The target is a phytanoyl-CoA dioxygenase family protein from the Terrabacteria group, possibly a single domain of it: MNQYVKSFIDNGFVVIPSVIPEKEIKSYFTAVDNVMLKVNNAPEAYQTRYTFKEKDRVDTWGVNHIFDTNLYEESFGEIFYNKTIMNFIQAVLGDELRLWGAHALWSPQKINYELNWHRDYGDYGMYNSTGASTHVQFNVALTNDSCFIAIPGSHKRPLSRKEEEQLFSKGTASLPGETVVYCKPGDVLFMNAHTFHRGACSTQNIRRALHISLQAKDEPTGGHGSWTYMRKEGLLERMNPVVQSLMKNAIEWDDKNPLSLQETVRLKRIGKENKSHQANNL

The starting design is a 64-residue minibinder: MTLAEKYAEQMLEKAERKGLIGISLDEFLDDIPEEYWDDVADALSEVNPETQLISVEQLREFLA

Backbone model:
């Protein structure tokens, strides 16, 4: 039996060591560097993650949607040919998958960032008591990485009162059972989207990471427009077959499950009331 | 021009700058003060009643 799948079900996350071959780490690191340079040259052109943004000064720590035309690096698509990653994802989520998100992250240069306690998926009250997951983020560490802090088992139960206080106050205080999760370059961390977690990254460290999220076919929540870039003319044809399939499945879900504009507003308000405004940063 | 027309122009500019054939209201709502979200959604529903993905063509129709 795959003990990593068992650990993921029990704890809500797991690190698989040395998933990215050492010879490939530099290629992914360079691709993230290329993205970081493009973003820092024109941060307003992208969905950039900031520690601060002023008229003539910014400090960035990541960017969303790295498969978009201007950010795309061919190596990003190669991640989905990694057998260890995809075998794990298929064991947890099944065979038909949708792309939720794909982001590049790097250490900020001026101000440490700290992200408050949260769950990635909208309604903070959702969980599956069996530990089953329909939404997994995997974090590819390209440097030594201690930026992920989580509470084991929090994915399969209601939040405690202390945890709710941190969620609603957008707090970063220590909580009972919190665990700093360490990764070496080439390790991959898999997280259930309902695991209660936060992030912290020092300017004193060099960090490069990829954060990619996939959904099971039947998860009832779609991207609902966060995937507009996937609909660009010619974009799908540039992707390798696996990425193309993941994007087509996302587009098909949205097309089969339309929301009215009024429903979109209602759902956005509910999500905003139930989680941090910074959840998009993860 | 109306408030909805102001934000529809901003949506159209964003979509065209990014080479998109459409844009979602969800993707744009963070650029709009929350107190106006219902009014903007109601106005745009006249050209897009069934889905949050609003095409460049629908935005142009709304602004015509």
């Amino acid at each position: 039996m795959n003990q990593y799948v068992k650990s993921f079900i029990d704890n809500g996350f797991v690190v698989i060591p040395s998933v990215i071959p050492e010879k490939e780490i530099k290629s992914y690191f360079t691709a993230v560097d290329n993205v970081m340079l493009k973003v820092n040259n024109a941060p307003e052109a992208y969905q950039t993650r900031y520690t601060f943004k002023e008229k003539d000064r910014v400090d960035t720590w990541g960017v969303n949607h790295i498969f978009d035309t201007n950010l795309y690096e061919e190596s990003f698509g190669e991640i989905f040919y990694n057998k260890t990653i995809m075998n794990f994802i298929q064991a947890v989520l099944g065979d038909e998958l949708r792309l939720w998100g794909a982001h590049a992250l790097w250490s900020p240069q001026k101000i440490n960032y700290e992200l408050n306690w949260h769950r990635d998926y909208g309604d903070y009250g959702m969980y599956n008591s069996t530990g089953a997951s329909t939404h997994v983020q995997f974090n590819v560490a390209l440097t030594n990485d201690s930026c992920f802090i989580a509470i084991p088992g929090s994915h399969k139960r209601p939040l405690s009162r202390k945890e709710e206080e941190q969620l609603f106050s957008k707090g970063t205080a220590s909580l009972p059972g919190e665990t700093v999760v360490y990764c070496k370059p080439g390790d991959v961390l898999f997280m259930n989207a309902h695991t209660f977690h936060r992030g912290a990254c020092s300017t004193q460290n060099i960090r490069r990471a990829l954060h990619i999220s996939l959904q099971a076919k039947d998860e009832p929540t779609g991207g609902h427009g966060s995937w507009t870039y996937m609909r660009k003319e010619g974009l799908l044809e540039r992707m390798n077959p696996v990425v193309q399939s993941l994007m087509k499945n996302a587009i098909e879900w949205d097309d089969k499950n339309p929301l009215s504009l009024q429903e979109t507003v209602r759902l956005k308000r509910i999500g905003k009331e139930n989680k941090s405004h910074q959840a998009n940063n993860l | 021009m109306t408030l909805a027309e102001k934000y529809a122009e901003q949506m159209l500019e964003k979509a065209e700058r990014k080479g998109l054939i459409g844009i979602s209201l969800d993707e744009f709502l963070d650029d709009i003060p929350e107190e106006y979200w219902d009014d903007v959604a109601d106005a745009l529903s006249e050209v897009n009643p069934e889905t949050q993905l609003i095409s460049v063509e629908q935005l142009r129709e709304f602004l015509a």

The site centres on a target helix bearing Leu261, Thr264 and Val265, followed by the positively charged Lys268, Arg269 and Lys272. Beside it lie a loop around Pro258 and the stretch from His224 to Glu233.

All structures and binding outcomes here are computed, not measured. Each mutant is built on the template, meaning the best design so far, and compared with it.

## Position 26

Asp26, in the binder's second helix, forms a salt bridge with target Lys268. If we make p.Asp26Leu, do we lose affinity?

Yes, predicted affinity falls. Leucine rests against target Thr264 and Lys268 and makes a backbone hydrogen bond to the lysine, but these contacts apparently cannot replace the charge pairing. We keep Asp26.

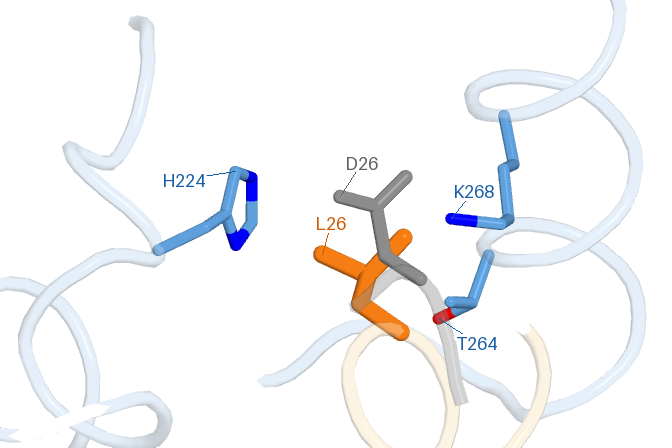
p.Asp26Leu near target Thr264 and Lys268, with the old side chain gray, the new one orange and target residues blue. In every panel, a dashed line is a polar contact in that particular model; some don't hold up in repeat predictions, and the text doesn't count them.

## Positions 41 and 50

Binder Ala41, in the third helix, sits against target Leu261, while Glu50, in a loop, grazes target Pro258, Leu259 and Ser260. If p.Ala41Met and p.Glu50Leu were the only differences from the template, would binding remain the same?

No, it is predicted to drop sharply, and no reliable bound arrangement emerges. Methionine may crowd the space alanine fills, or leucine may suit the loop poorly. We cannot separate the two, and keep neither.

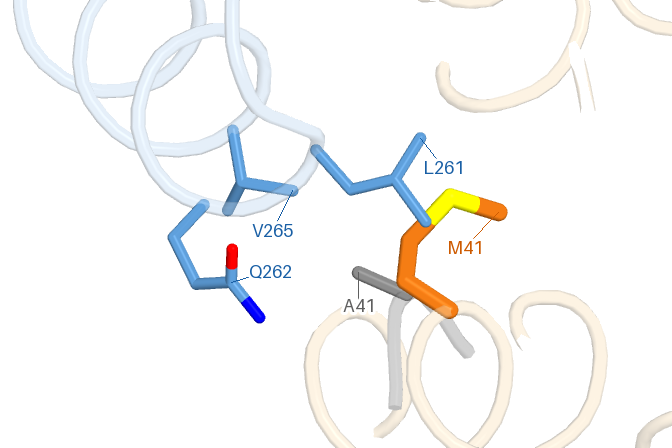
p.Ala41Met beside target Leu261, Gln262 and Val265.

## Positions 50 and 51

Next to the lightly engaged Glu50, binder Thr51 leans on target Pro258. We need a binder at least as good as the template. Does p.Glu50Arg with p.Thr51Ile clear that bar?

No, it falls far short in the prediction, and its placement is uncertain. Reversing a charge and removing a hydroxyl could each unsettle this loop. Both are dropped.

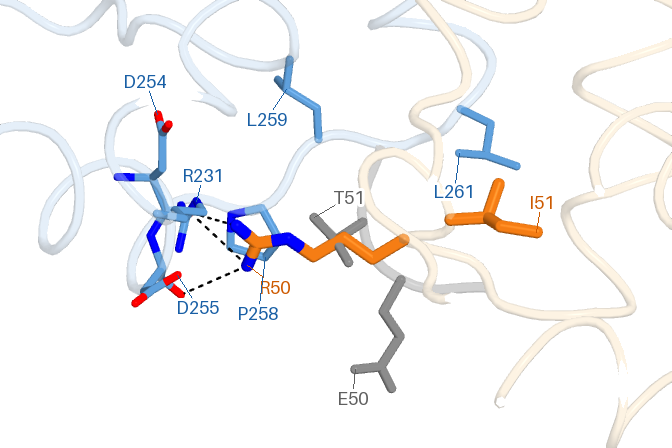
p.Glu50Arg and p.Thr51Ile near target Asp254, Asp255, Pro258 and Leu259.

## Position 29

Leu29, in the binder's second helix, lies against target Lys268. Does the p.Leu29Pro mutant bind more tightly than the template?

No, it is expected to bind much less tightly, and the model cannot position it with confidence. Proline lacks both leucine's reach and the backbone NH that helices use for hydrogen bonding, so it probably distorts this segment. Leu29 stays.

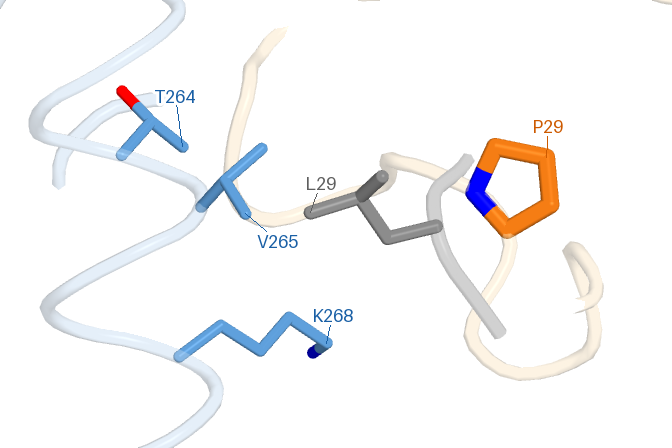
p.Leu29Pro, laid onto the template's pose, beside target Thr264, Val265 and Lys268.

## Position 38

Asp38, in the binder's third helix, makes a salt bridge to target Arg269. Does p.Asp38Asn improve recognition of the target?

No, predicted recognition worsens, with no dependable binding mode. Asparagine is similar in shape but neutral, so losing the charge pair is a plausible cause. We retain the aspartate.

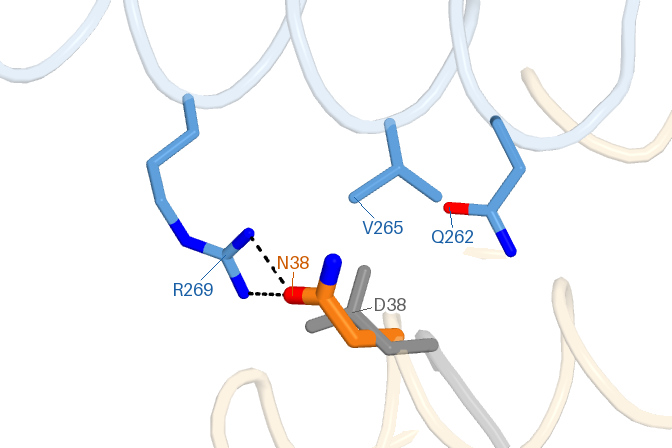
p.Asp38Asn near target Gln262, Val265 and Arg269.

## Position 24

Ser24, in the binder's first strand, only brushes target His224. Does p.Ser24Ile raise, lower or preserve binding?

It lowers predicted binding greatly, leaving no trustworthy pose. So faint a contact does not explain the loss, though the local structure may depend on a small polar side chain. The template stands.

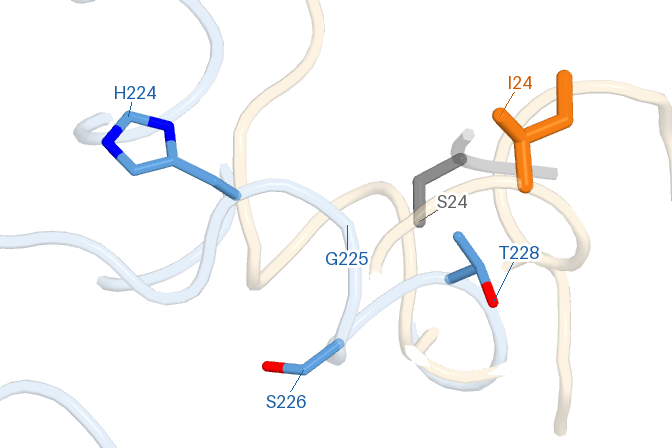
p.Ser24Ile, laid onto the template's pose, near target His224, Gly225, Ser226 and Thr228.

## Positions 38 and 50

Binder Asp38 pairs with target Arg269, and Glu50 skims the target's Pro258 loop. If we make p.Asp38Glu and p.Glu50Asn, do we lose affinity?

Yes, computed affinity declines, and the arrangement is again unresolved. Glutamate keeps the charge but is longer, which might spoil the salt bridge's geometry. Losing Glu50 could equally be responsible. Neither substitution is kept.

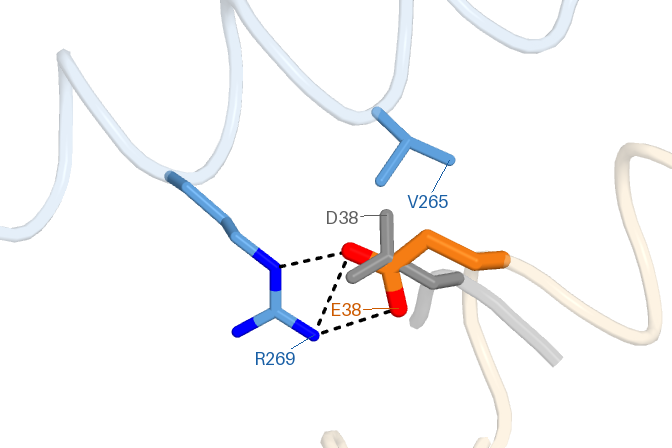
p.Asp38Glu beside target Val265 and Arg269.

## Position 18

Lys18, in the binder's first helix, makes marginal contact with target Ala45. If p.Lys18Arg were the only change, would binding remain the same?

No, it is predicted to increase. The new residue makes a backbone hydrogen bond with target Lys232. Arginine preserves the positive charge while offering more hydrogen-bond donors, which may help secure this edge of the interface. This mutant becomes the template.

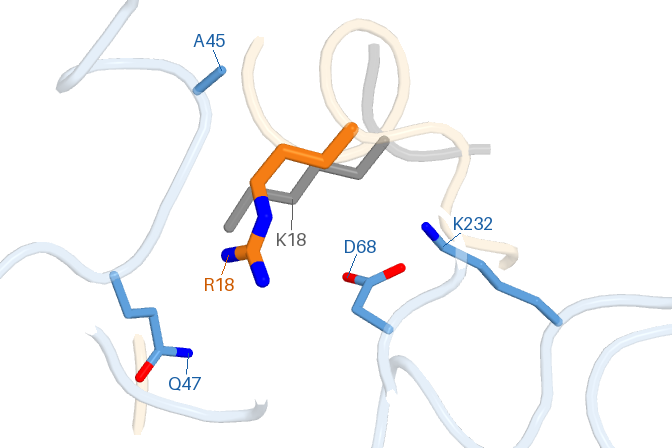
p.Lys18Arg among target Ala45, Gln47, Asp68 and Lys232.

## Position 22

Gly22, in the binder's first strand, scarcely reaches target Thr228. Does p.Gly22Met at least match the template?

Yes, and the prediction has it surpassing the template. Methionine lies against target Arg231, probably using the nonpolar stem of the arginine, which glycine has no side chain to cover. Binder Leu44 also gains contact with target Leu261, and Gln52 with Leu259 and Leu261. Gln52 leaves target His224, and binder Ser45 loses a hydrogen bond to target Gln262. Met22 joins Arg18 in the template.

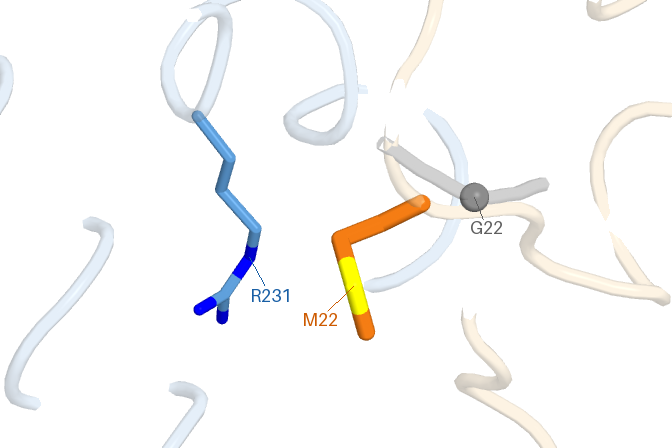
p.Gly22Met beside target Arg231.

## Position 24 again

Binder Ser24 now lightly touches target His224, Gly225 and Thr228. Does the p.Ser24Ala mutant bind more tightly than the template?

No, modelled binding is far weaker. Alanine grazes only Thr228, and the contacts that binder Leu44 and Gln52 have just gained disappear. Since both isoleucine and alanine fare badly, bulk alone cannot be the problem. The serine hydroxyl probably matters, although no steady hydrogen bond to the target appears. Ser24 stays.

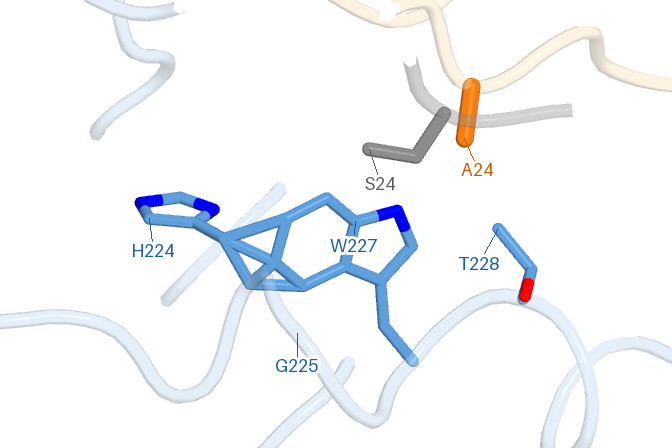
p.Ser24Ala near target His224, Gly225, Trp227 and Thr228.

## Position 29 again

In this template, binder Leu29 contacts target Val265 as well as Lys268. Does p.Leu29Gln improve recognition?

No, computed recognition is poorer. Glutamine keeps Lys268 but loses Val265. Hydrogen bonds form from binder Arg18 and Ser45 to target Tyr46 and Gln262, respectively, but binder Glu34, Leu44 and Gln52 each lose some packing. Together with the proline result, this suggests a need for a nonpolar residue that suits a helix. We keep leucine.

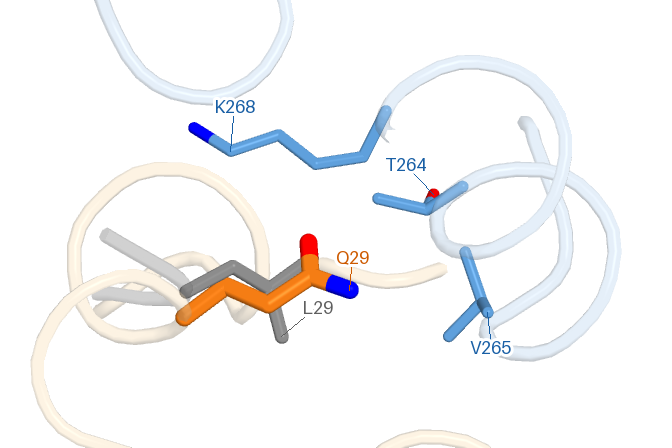
p.Leu29Gln beside target Thr264, Val265 and Lys268.

## Positions 52 and 54

Binder Gln52, in a loop, shares a backbone-to-backbone hydrogen bond with target Leu259 and nestles against Leu259, Leu261 and Thr264. Ile54, in the second strand, has no consistent target contact. Do p.Gln52Glu and p.Ile54Phe together raise, lower or preserve binding?

They raise predicted binding substantially. Glu52 keeps glutamine's contacts, while Phe54 reaches target Leu261. Binder Leu25 gains target Thr264, though Leu29 loses Val265 and Leu44 loses Leu261. An aromatic ring covering a leucine is an appealing explanation, but the added negative charge could also help, and neither substitution is tested alone. Both enter the template.

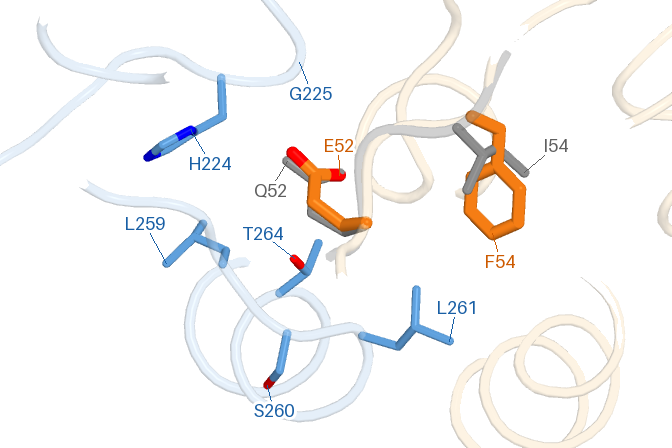
p.Gln52Glu and p.Ile54Phe near target Leu259, Ser260, Leu261 and Thr264.

## Positions 25 and 53

Binder Leu25, in the second helix, touches target Leu261 and Thr264. Leu53, in the second strand, rests on target Arg231. If we make p.Leu25Ile and p.Leu53His, do we lose affinity?

Yes, expected affinity falls. Ile25 keeps the same partners, but His53 trades Arg231 for packing and a hydrogen bond with target Asp254. Binder Gly19 and Ile21 gain backbone hydrogen bonds to target Glu233 and Arg231, respectively. Meanwhile, Arg18 loses its bond to target Lys232, Ile21 shifts its packing from Arg231 to Glu233, and Glu52 leaves Leu261. Reduced nonpolar cover on Arg231 may be the cost, or isoleucine may suit the helix less well. Both are discarded.

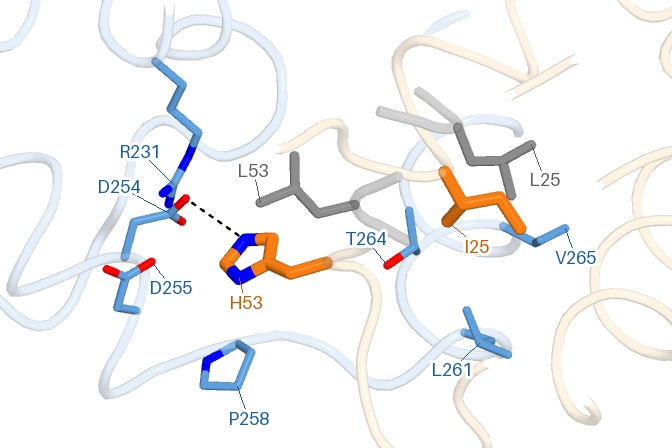
p.Leu25Ile and p.Leu53His with target Arg231, Asp254, Leu261 and Thr264.

## Positions 20 and 38

Binder Leu20, in a loop, lies against target Thr228 and Lys232, and Asp38 still pairs with Arg269. With p.Leu20Glu and p.Asp38Asn as the only differences, would binding remain the same?

No, it is predicted to decrease. Glu20 keeps both contacts and adds a hydrogen bond to Thr228, which binder Met22 now also touches. However, its negative charge sits near target Asp68. Asn38 offers Arg269 a hydrogen bond in place of the salt bridge. That substitution is already unfavorable alone in the starting design, so any penalty from charge repulsion remains uncertain. The template is unchanged.

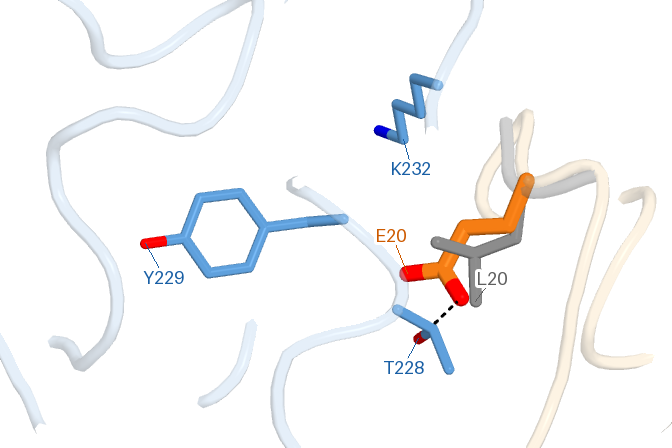
p.Leu20Glu near target Thr228, Tyr229 and Lys232.

## What the target wants

The best design carries p.Lys18Arg, p.Gly22Met, p.Gln52Glu and p.Ile54Phe. It is predicted to bind far better than the starting design, with a confidently modelled interface.

Its sequence is: MTLAEKYAEQMLEKAERRGLIMISLDEFLDDIPEEYWDDVADALSEVNPETELFSVEQLREFLA

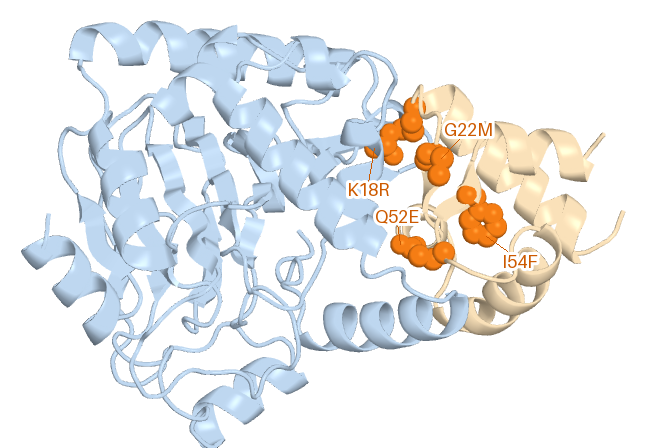
The final complex, with the target pale blue, the binder pale orange and side chains that differ from the start as orange spheres.

The predictions favor acidic residues facing the target's positive helix: binder Asp26 and Asp30 for Lys268, Asp38 for Arg269, and Glu34 for Arg269 and Lys272. They also favor nonpolar packing alongside, with binder Leu29 and Trp37 on that helix, Leu25 and Phe54 on target Leu261, and Ile21, Met22 and Leu53 on target Arg231. Binder Arg18 and Leu20 engage target Lys232, while Thr51 and Glu52 hold the Pro258 loop. Several of these roles rest on modelled contacts rather than isolated substitutions.

The predictions argue against neutralizing binder Asp26 or Asp38, putting proline or a polar residue at 29, or replacing Ser24 with a nonpolar residue. Glu50 also deserves caution, since every mutant altering it fares worse, though always with a second substitution. In these models, a residue with little target contact can still matter greatly, and extra hydrogen bonds need not make up for lost packing or charge pairing.